# Shaping a minibinder for an anti-sigma factor antagonist

A lone tryptophan marks the site on this target, an anti-sigma factor antagonist from Dactylosporangium. It belongs to a mostly helical surface where aliphatic side chains and glycines mix with polar residues and arginines.

Target sequence: MTIGEERDTASLFVTADAAGGDTVVLTVSGEVDYETAPELRAAVLGAIEPHPAGVVLDLAGLRFMDSSGLGVIVGGWQRAQQADVRYVLRRVPPVIAEQFEMTGLDKVFTFADDQDDASAA

The starting minibinder, 84 residues long: SNKEIVKSILRKFMAEGPYTPEEAEEFLEKALEEFEDNPVIKRQLESVLKAVKEGKFDNDPDYIGEEIIAALIEALKILEEENQ

Predicted structure:
Amino acid sequence: MTIGEERDTASLFVTADAAGGDTVVLTVSGEVDYETAPELRAAVLGAIEPHPAGVVLDLAGLRFMDSSGLGVIVGGWQRAQQADVRYVLRRVPPVIAEQFEMTGLDKVFTFADDQDDASAA
Amino acid sequence: SNKEIVKSILRKFMAEGPYTPEEAEEFLEKALEEFEDNPVIKRQLESVLKAVKEGKFDNDPDYIGEEIIAALIEALKILEEENQ
């Protein structure tokens, strides 16, 4: 019964940083698949649980995401709406943005440019 | 088209969720009415509905949402391969 030692190839890294305006920035890097999706889910829900004013998902380092990963991001969005927490995605890699466009999620999620985003100042 | 119907269902789920098991059951039953003529997509959604009815998610209702979304995304992939 070994916990946490089954991860030998794929890696997901999520860091949380406080930003102005009672906002948490989650920086996501690596790969999200069936095996790593629970880690992303824990990070996203954990950021929303204290009811900050906002949560930003920074996806610049995300190299791969499957339907499990999309499900987590949507679930986070739903939870944020229920908790009255702003839920913003930024720096979305082109391959990930294409997945949002194919599903129509690009019309539901809020996106921001990190260089010109006033909330990030 | 079936593609636009799936996207509409996904958006509705996103706006009205997260669901309890009872709400998820009702949502899935209504969604299934849209796919009488597409057994592959219907099967995707029926698998989730069966799991909900069997109580698989009663202790972890947050996972219901992820499963529904994954099923809808798989349905969209199938429809994209059919070129509309």

All structures and binding outcomes described here come from computation, not measurement. Each trial makes one or more swaps in the incumbent, the best design so far, and is judged against it. At the outset, the binder meets the target through helix 1, the loop after it, and helix 4.

## 1. Y63A and K77F

What happens when binder helix 4 takes Y63A and K77F together?

The design ranks far higher and becomes the incumbent. Y63 rested against target R41, which alanine only grazes. K77 had no lasting contact, whereas F77 lies against target S67, L70, Q99, M102 and T103. Other contacts shift too: binder M14 gains a backbone hydrogen bond to target Q78 and leaves target F109. Covering more surface with an aromatic ring is a plausible source of the gain, but the paired swaps cannot be credited separately.

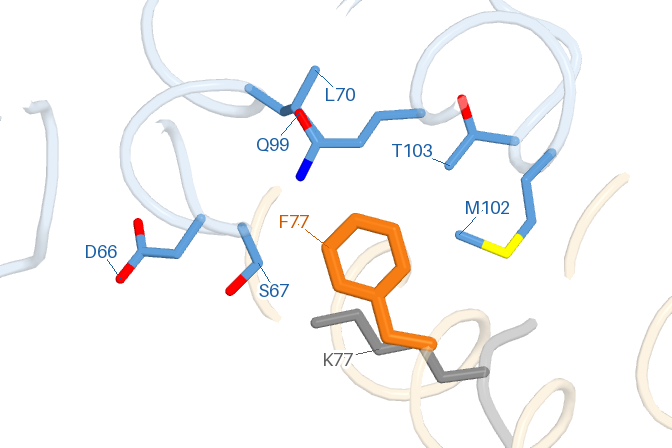
K77F beside target S67, L70, Q99, M102 and T103, with the old side chain gray, the new one orange and target residues blue. These views use one predicted model apiece and draw its polar contacts as dashes; the text follows the consensus of the predictions, so the two can differ.

## 2. E66D

How does the design fare when E66D shortens an acidic side chain on helix 4?

It outperforms the incumbent in silico, and the swap is kept. E66 leaned on target R41 and G75 and formed a salt bridge with R41. D66 gives up that packing but pairs with target R79 as well as R41. The shorter side chain seems to hold its negative charge where the arginines can share it.

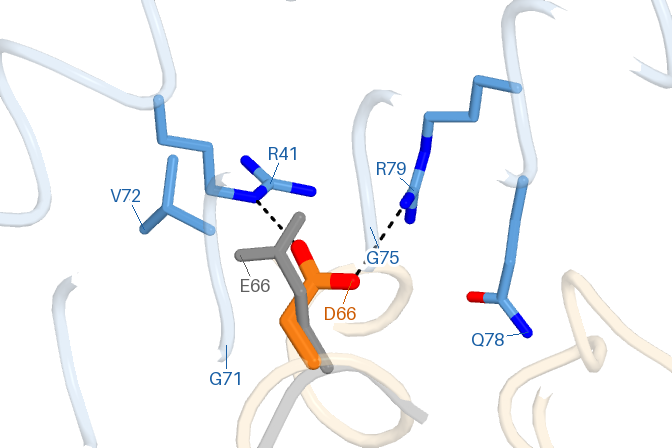
E66D with target R41, G75 and R79.

## 3. I73E

What follows when I73E puts a charge on helix 4?

The variant ranks far lower, so I73 stays. Isoleucine sits against target S67, L70 and T103. Glutamate keeps S67 and L70, trades T103 for M102 and hydrogen-bonds to target Q99, while the binder loses hydrogen bonds elsewhere to target S67, Q78 and R79. The new bond probably cannot repay the cost of stripping water from a carboxylate beside a leucine.

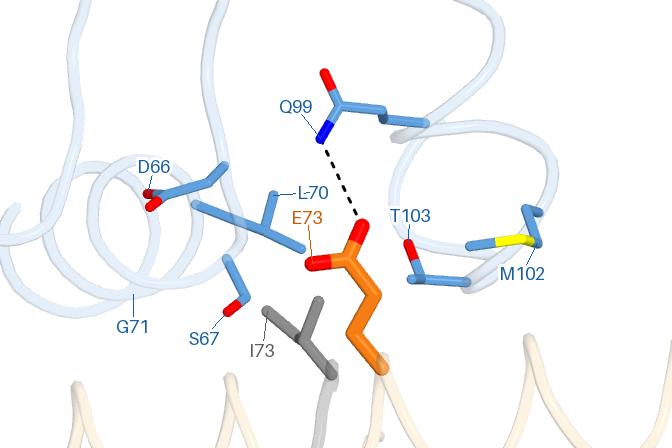
I73E among target S67, L70, Q99, M102 and T103.

## 4. M14F

How does an aromatic ring do on helix 1, in the swap M14F?

It underperforms by a wide margin in silico and is dropped. M14 nestles among target V74, W77, L105 and V108. Phenylalanine keeps the aliphatic partners but loses W77 and the backbone hydrogen bond to target Q78. Both side chains are hydrophobic, which suggests a problem of shape: a rigid ring cannot bend as methionine does.

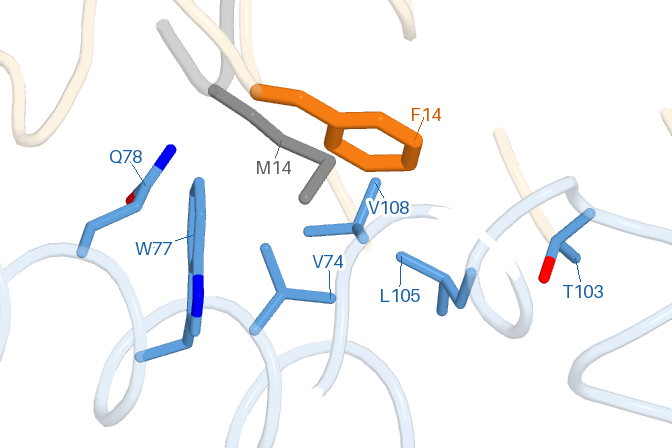
M14F with target V74, W77, Q78, L105 and V108.

## 5. R11L

Does removing a positive charge from helix 1 with R11L matter?

The ranking is about the same, and the incumbent stands. R11 only brushes target G104, K107 and V108, and leucine only brushes V108. The position appears too peripheral for a hydrophobic side chain to bury much surface.

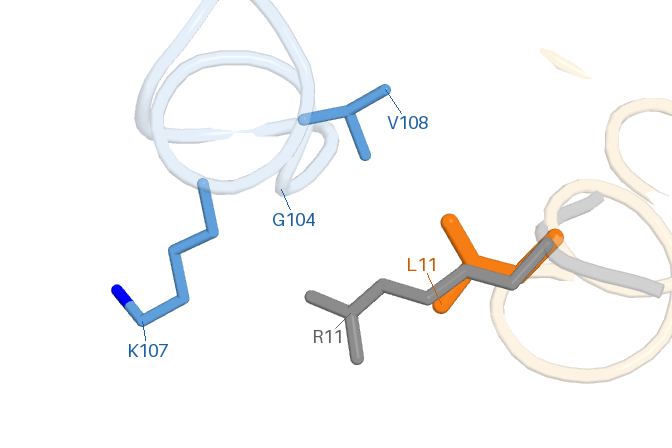
R11L near target G104, K107 and V108.

## 6. M14R

What does M14R, with its long, charged side chain, do on helix 1?

It ranks far lower, and methionine is retained. Arginine touches target Q78 but loses the backbone hydrogen bond to it, along with the packing on target V74, W77, L105 and V108. Binder P18 also parts from target Q82, and binder I73 from target T103. Flexibility alone seems insufficient when the side chain ends in a charge and the patch is nonpolar.

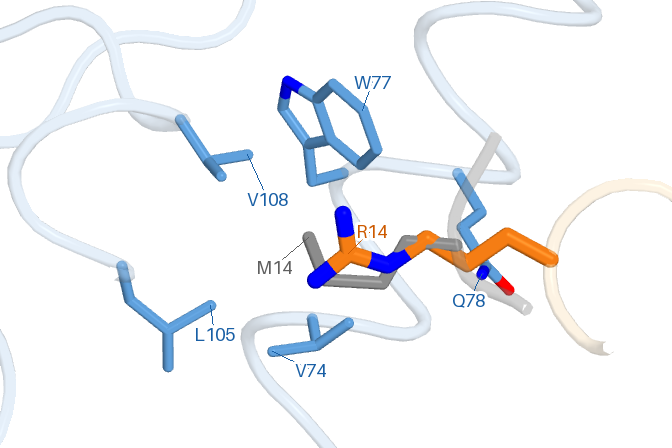
M14R with target V74, W77, Q78, L105 and V108.

## 7. M14L

And what of the aliphatic swap M14L at the same position?

Leucine ranks lower, though less severely than phenylalanine or arginine, and is not adopted. It preserves the contact with target V74 and the backbone hydrogen bond to Q78, but lets go of W77, L105 and V108. Binder I73 again loses target T103. Leucine presumably has suitable chemistry without the reach of an unbranched methionine.

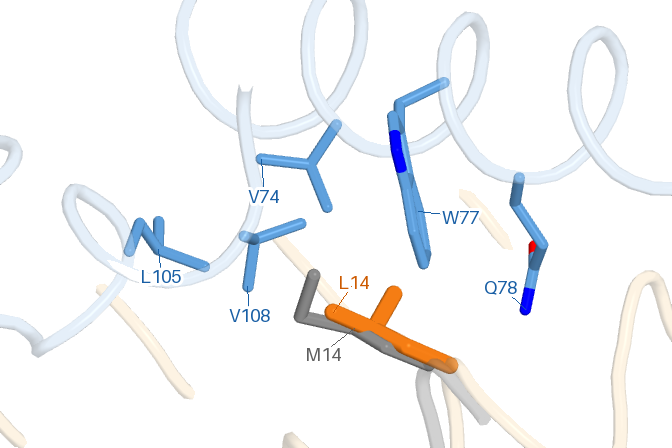
M14L with target V74, W77, Q78, L105 and V108.

## 8. I73V

What is the effect of trimming a carbon from helix 4 with I73V?

The two designs rank about level, and I73 remains. Valine meets the same target residues, S67, L70 and T103. Set beside the glutamate trial, this suggests that nonpolar character matters more here than exact size.

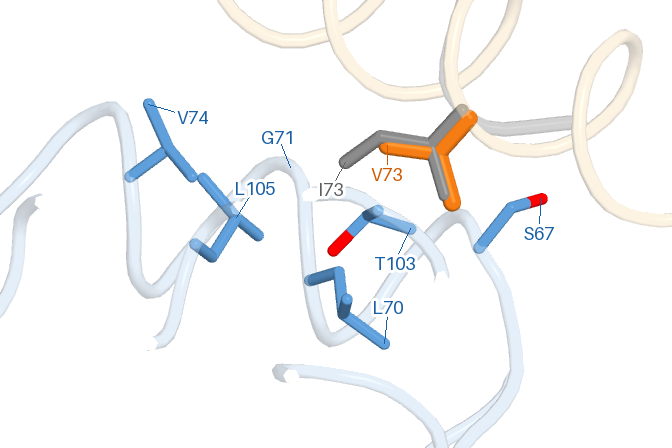
I73V with target S67, L70 and T103.

## 9. P18I

How does the design respond to P18I in the loop after helix 1?

It underperforms in silico, so proline stays. P18 rests on target Q78, R79 and Q82, while isoleucine finds no stable partner. Binder D62 and D66 pick up some packing, but binder D60 loses a salt bridge to target R41. Proline's ring restricts the backbone and may hold the loop in a shape that fits the target helix.

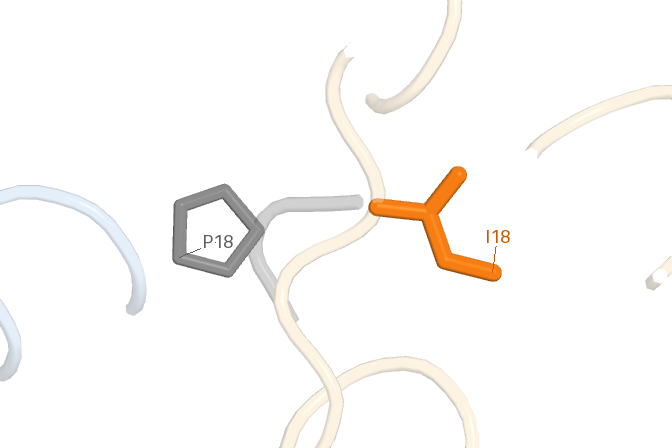
P18I, with the old binder laid onto the new pose and no target residue close enough to draw.

## 10. I69A

What comes of reducing a helix 4 side chain to a methyl group with I69A?

This design ranks higher and takes over as incumbent. I69 touched target G71 and V74. Alanine keeps only V74, and binder A63 now settles against target R41. Glycine leaves the target's backbone exposed, so a small residue opposite may let the helices sit together more comfortably.

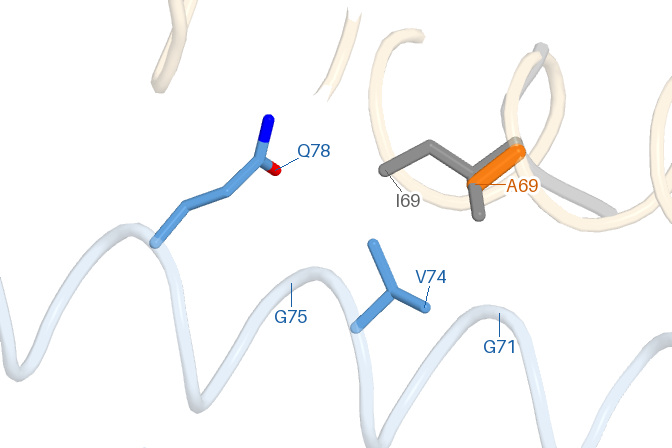
I69A facing target G71, V74, G75 and Q78.

## 11. D66A and E74Y

What if helix 4 gives up two acids, through D66A and E74Y?

The pair ranks lower, and neither swap is carried forward. Binder A66 touches target V72 but cannot make the aspartate's salt bridges to R41 and R79. Binder Y74 merely skims target S67, to which E74 was hydrogen-bonded. Binder D62 exchanges its backbone hydrogen bond to target R79 for a salt bridge, and binder P18 slips off target Q78 and R79. Lost charge pairing at position 66 is a reasonable suspect, though this trial does not isolate it.

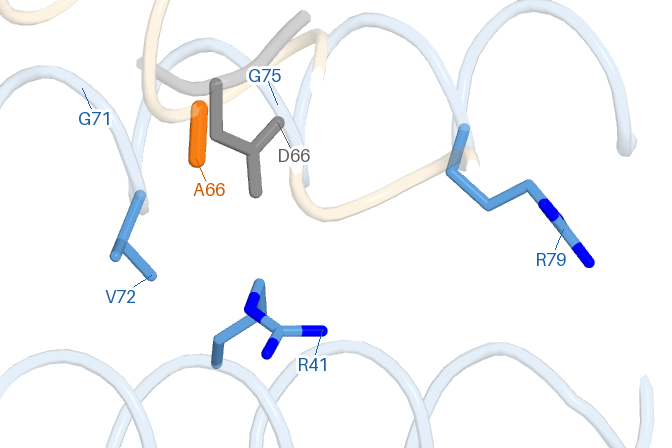
D66A with target R41, V72 and R79.

## 12. E26K

Does reversing a charge on helix 2 with E26K change the ranking?

It makes no real difference, and the incumbent is unchanged. Neither glutamate nor lysine keeps up any contact with the target, which likely explains the indifference.

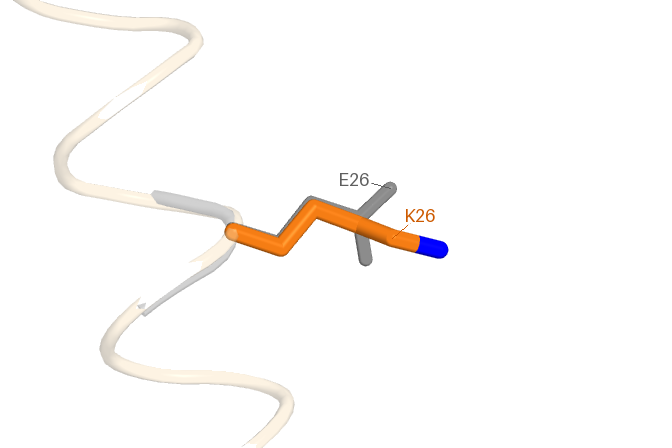
E26K, with no target residue near enough to be shown.

## 13. M14Y and D66E

How do M14Y on helix 1 and D66E on helix 4 fare together?

They underperform heavily in silico, and both are discarded. Tyrosine retains target V74, L105 and V108 and hydrogen-bonds to the backbone of T103, but like phenylalanine it loses W77 and the bond to Q78. Binder E66 lies along target R41, G71 and V72, keeping the salt bridge to R41 but not to R79. Earlier trials give grounds to suspect each swap, so the loss cannot be assigned to one.

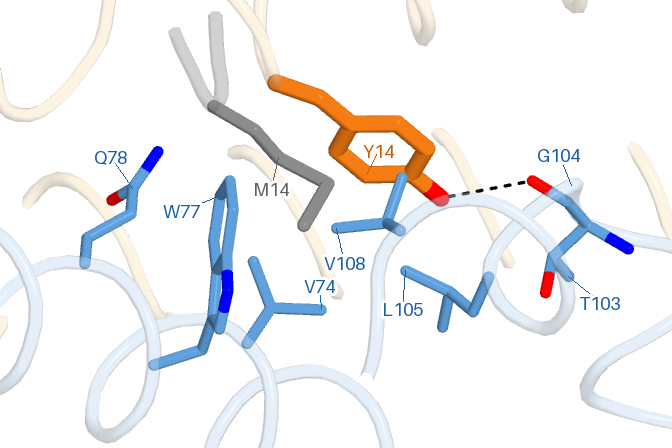
M14Y with target V74, W77, Q78, T103, L105 and V108.

## 14. N2L

What does N2L do at the start of helix 1?

The design ranks alongside the incumbent, which keeps its place. Neither asparagine nor leucine engages the target. Binder K7 gains a hydrogen bond to the backbone of target M102, with no evident benefit.

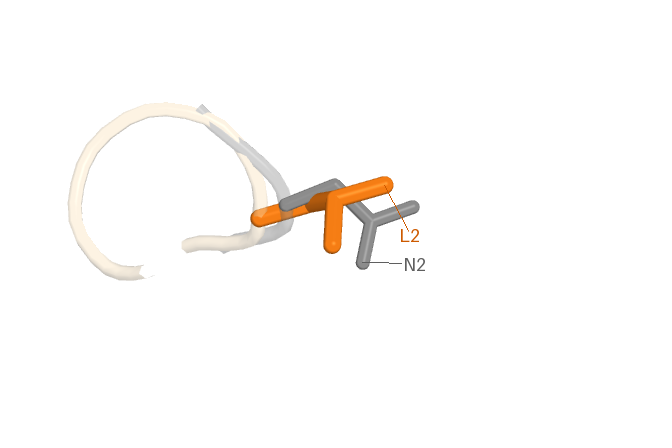
N2L, with no target residue within drawing range.

## 15. K7N

Further along helix 1, how does the shorter, neutral side chain of K7N compare?

The ranking holds about steady, and K7 is left in place. Lysine lies against target T103, which asparagine scarcely reaches. That contact apparently contributes little.

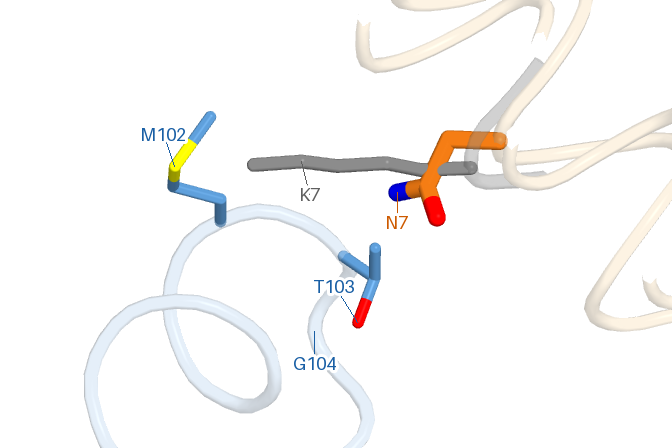
K7N near target M102, T103 and G104.

## 16. E74S

What results from placing a small polar residue on helix 4 with E74S?

The outcome is roughly a tie, so E74 stays. Serine loses the glutamate's hydrogen bond to target S67 and makes only glancing contact. The bond seems dispensable, perhaps because water can satisfy the same groups.

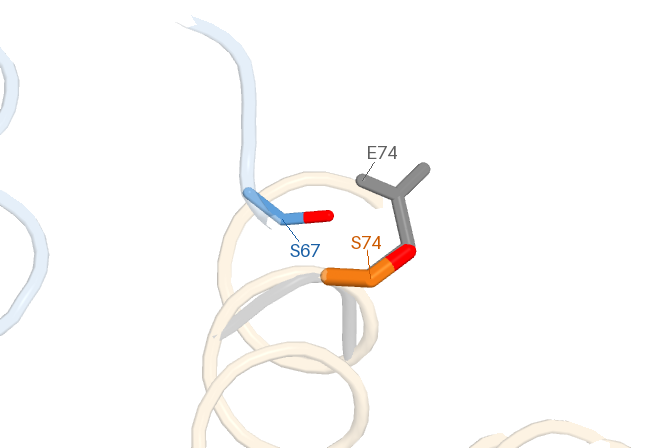
E74S beside target S67.

## 17. E74D

What if the same position is shortened but stays acidic, as in E74D?

The variant performs on a par with the incumbent in silico and does not replace it. Aspartate preserves the hydrogen bond to target S67. Binder F77 loses touch with that serine, while binder R11 gains target V108. With or without the bond, position 74 appears tolerant of these polar residues.

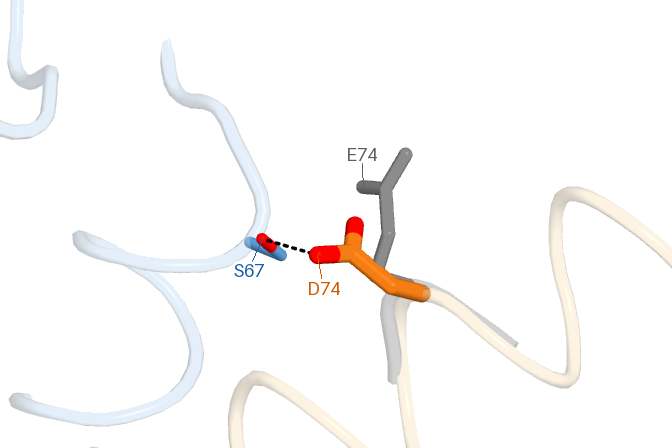
E74D beside target S67.

## The final design and what the target wants

The best design comes from trial 10 and carries Y63A, E66D, I69A and K77F. It ranks far higher than the start, and its interface is predicted with confidence.

Final sequence: SNKEIVKSILRKFMAEGPYTPEEAEEFLEKALEEFEDNPVIKRQLESVLKAVKEGKFDNDPDAIGDEIAAALIEALFILEEENQ

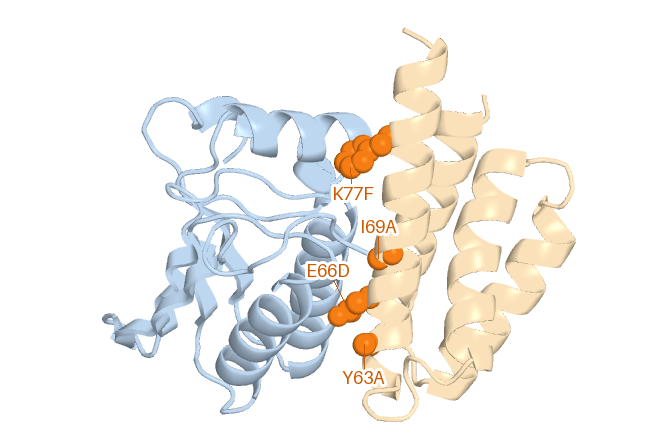
The final complex, with the target pale blue, the binder pale orange and side chains that differ from the start as orange spheres.

The predictions favor a slender, flexible, nonpolar side chain at binder position 14, where methionine reaches target V74, W77, L105 and V108. They also favor proline at 18, against target Q78, R79 and Q82.

On binder helix 4, the predicted preferences are aspartate at 66 to pair with target R41 and R79, a small alanine at 69 near target G71 and V74, and isoleucine or valine at 73 against target L70 and T103. Phenylalanine at 77 extends that nonpolar contact, although its benefit is seen only together with alanine at 63.

Binder positions 2, 7, 11, 26 and 74 tolerate the single swaps tried. For predicted binding, the changes to avoid are a ring, branch or charge at 14, isoleucine in place of the loop proline, an acid at 73, renewed bulk at 69, and giving up the short acid at 66.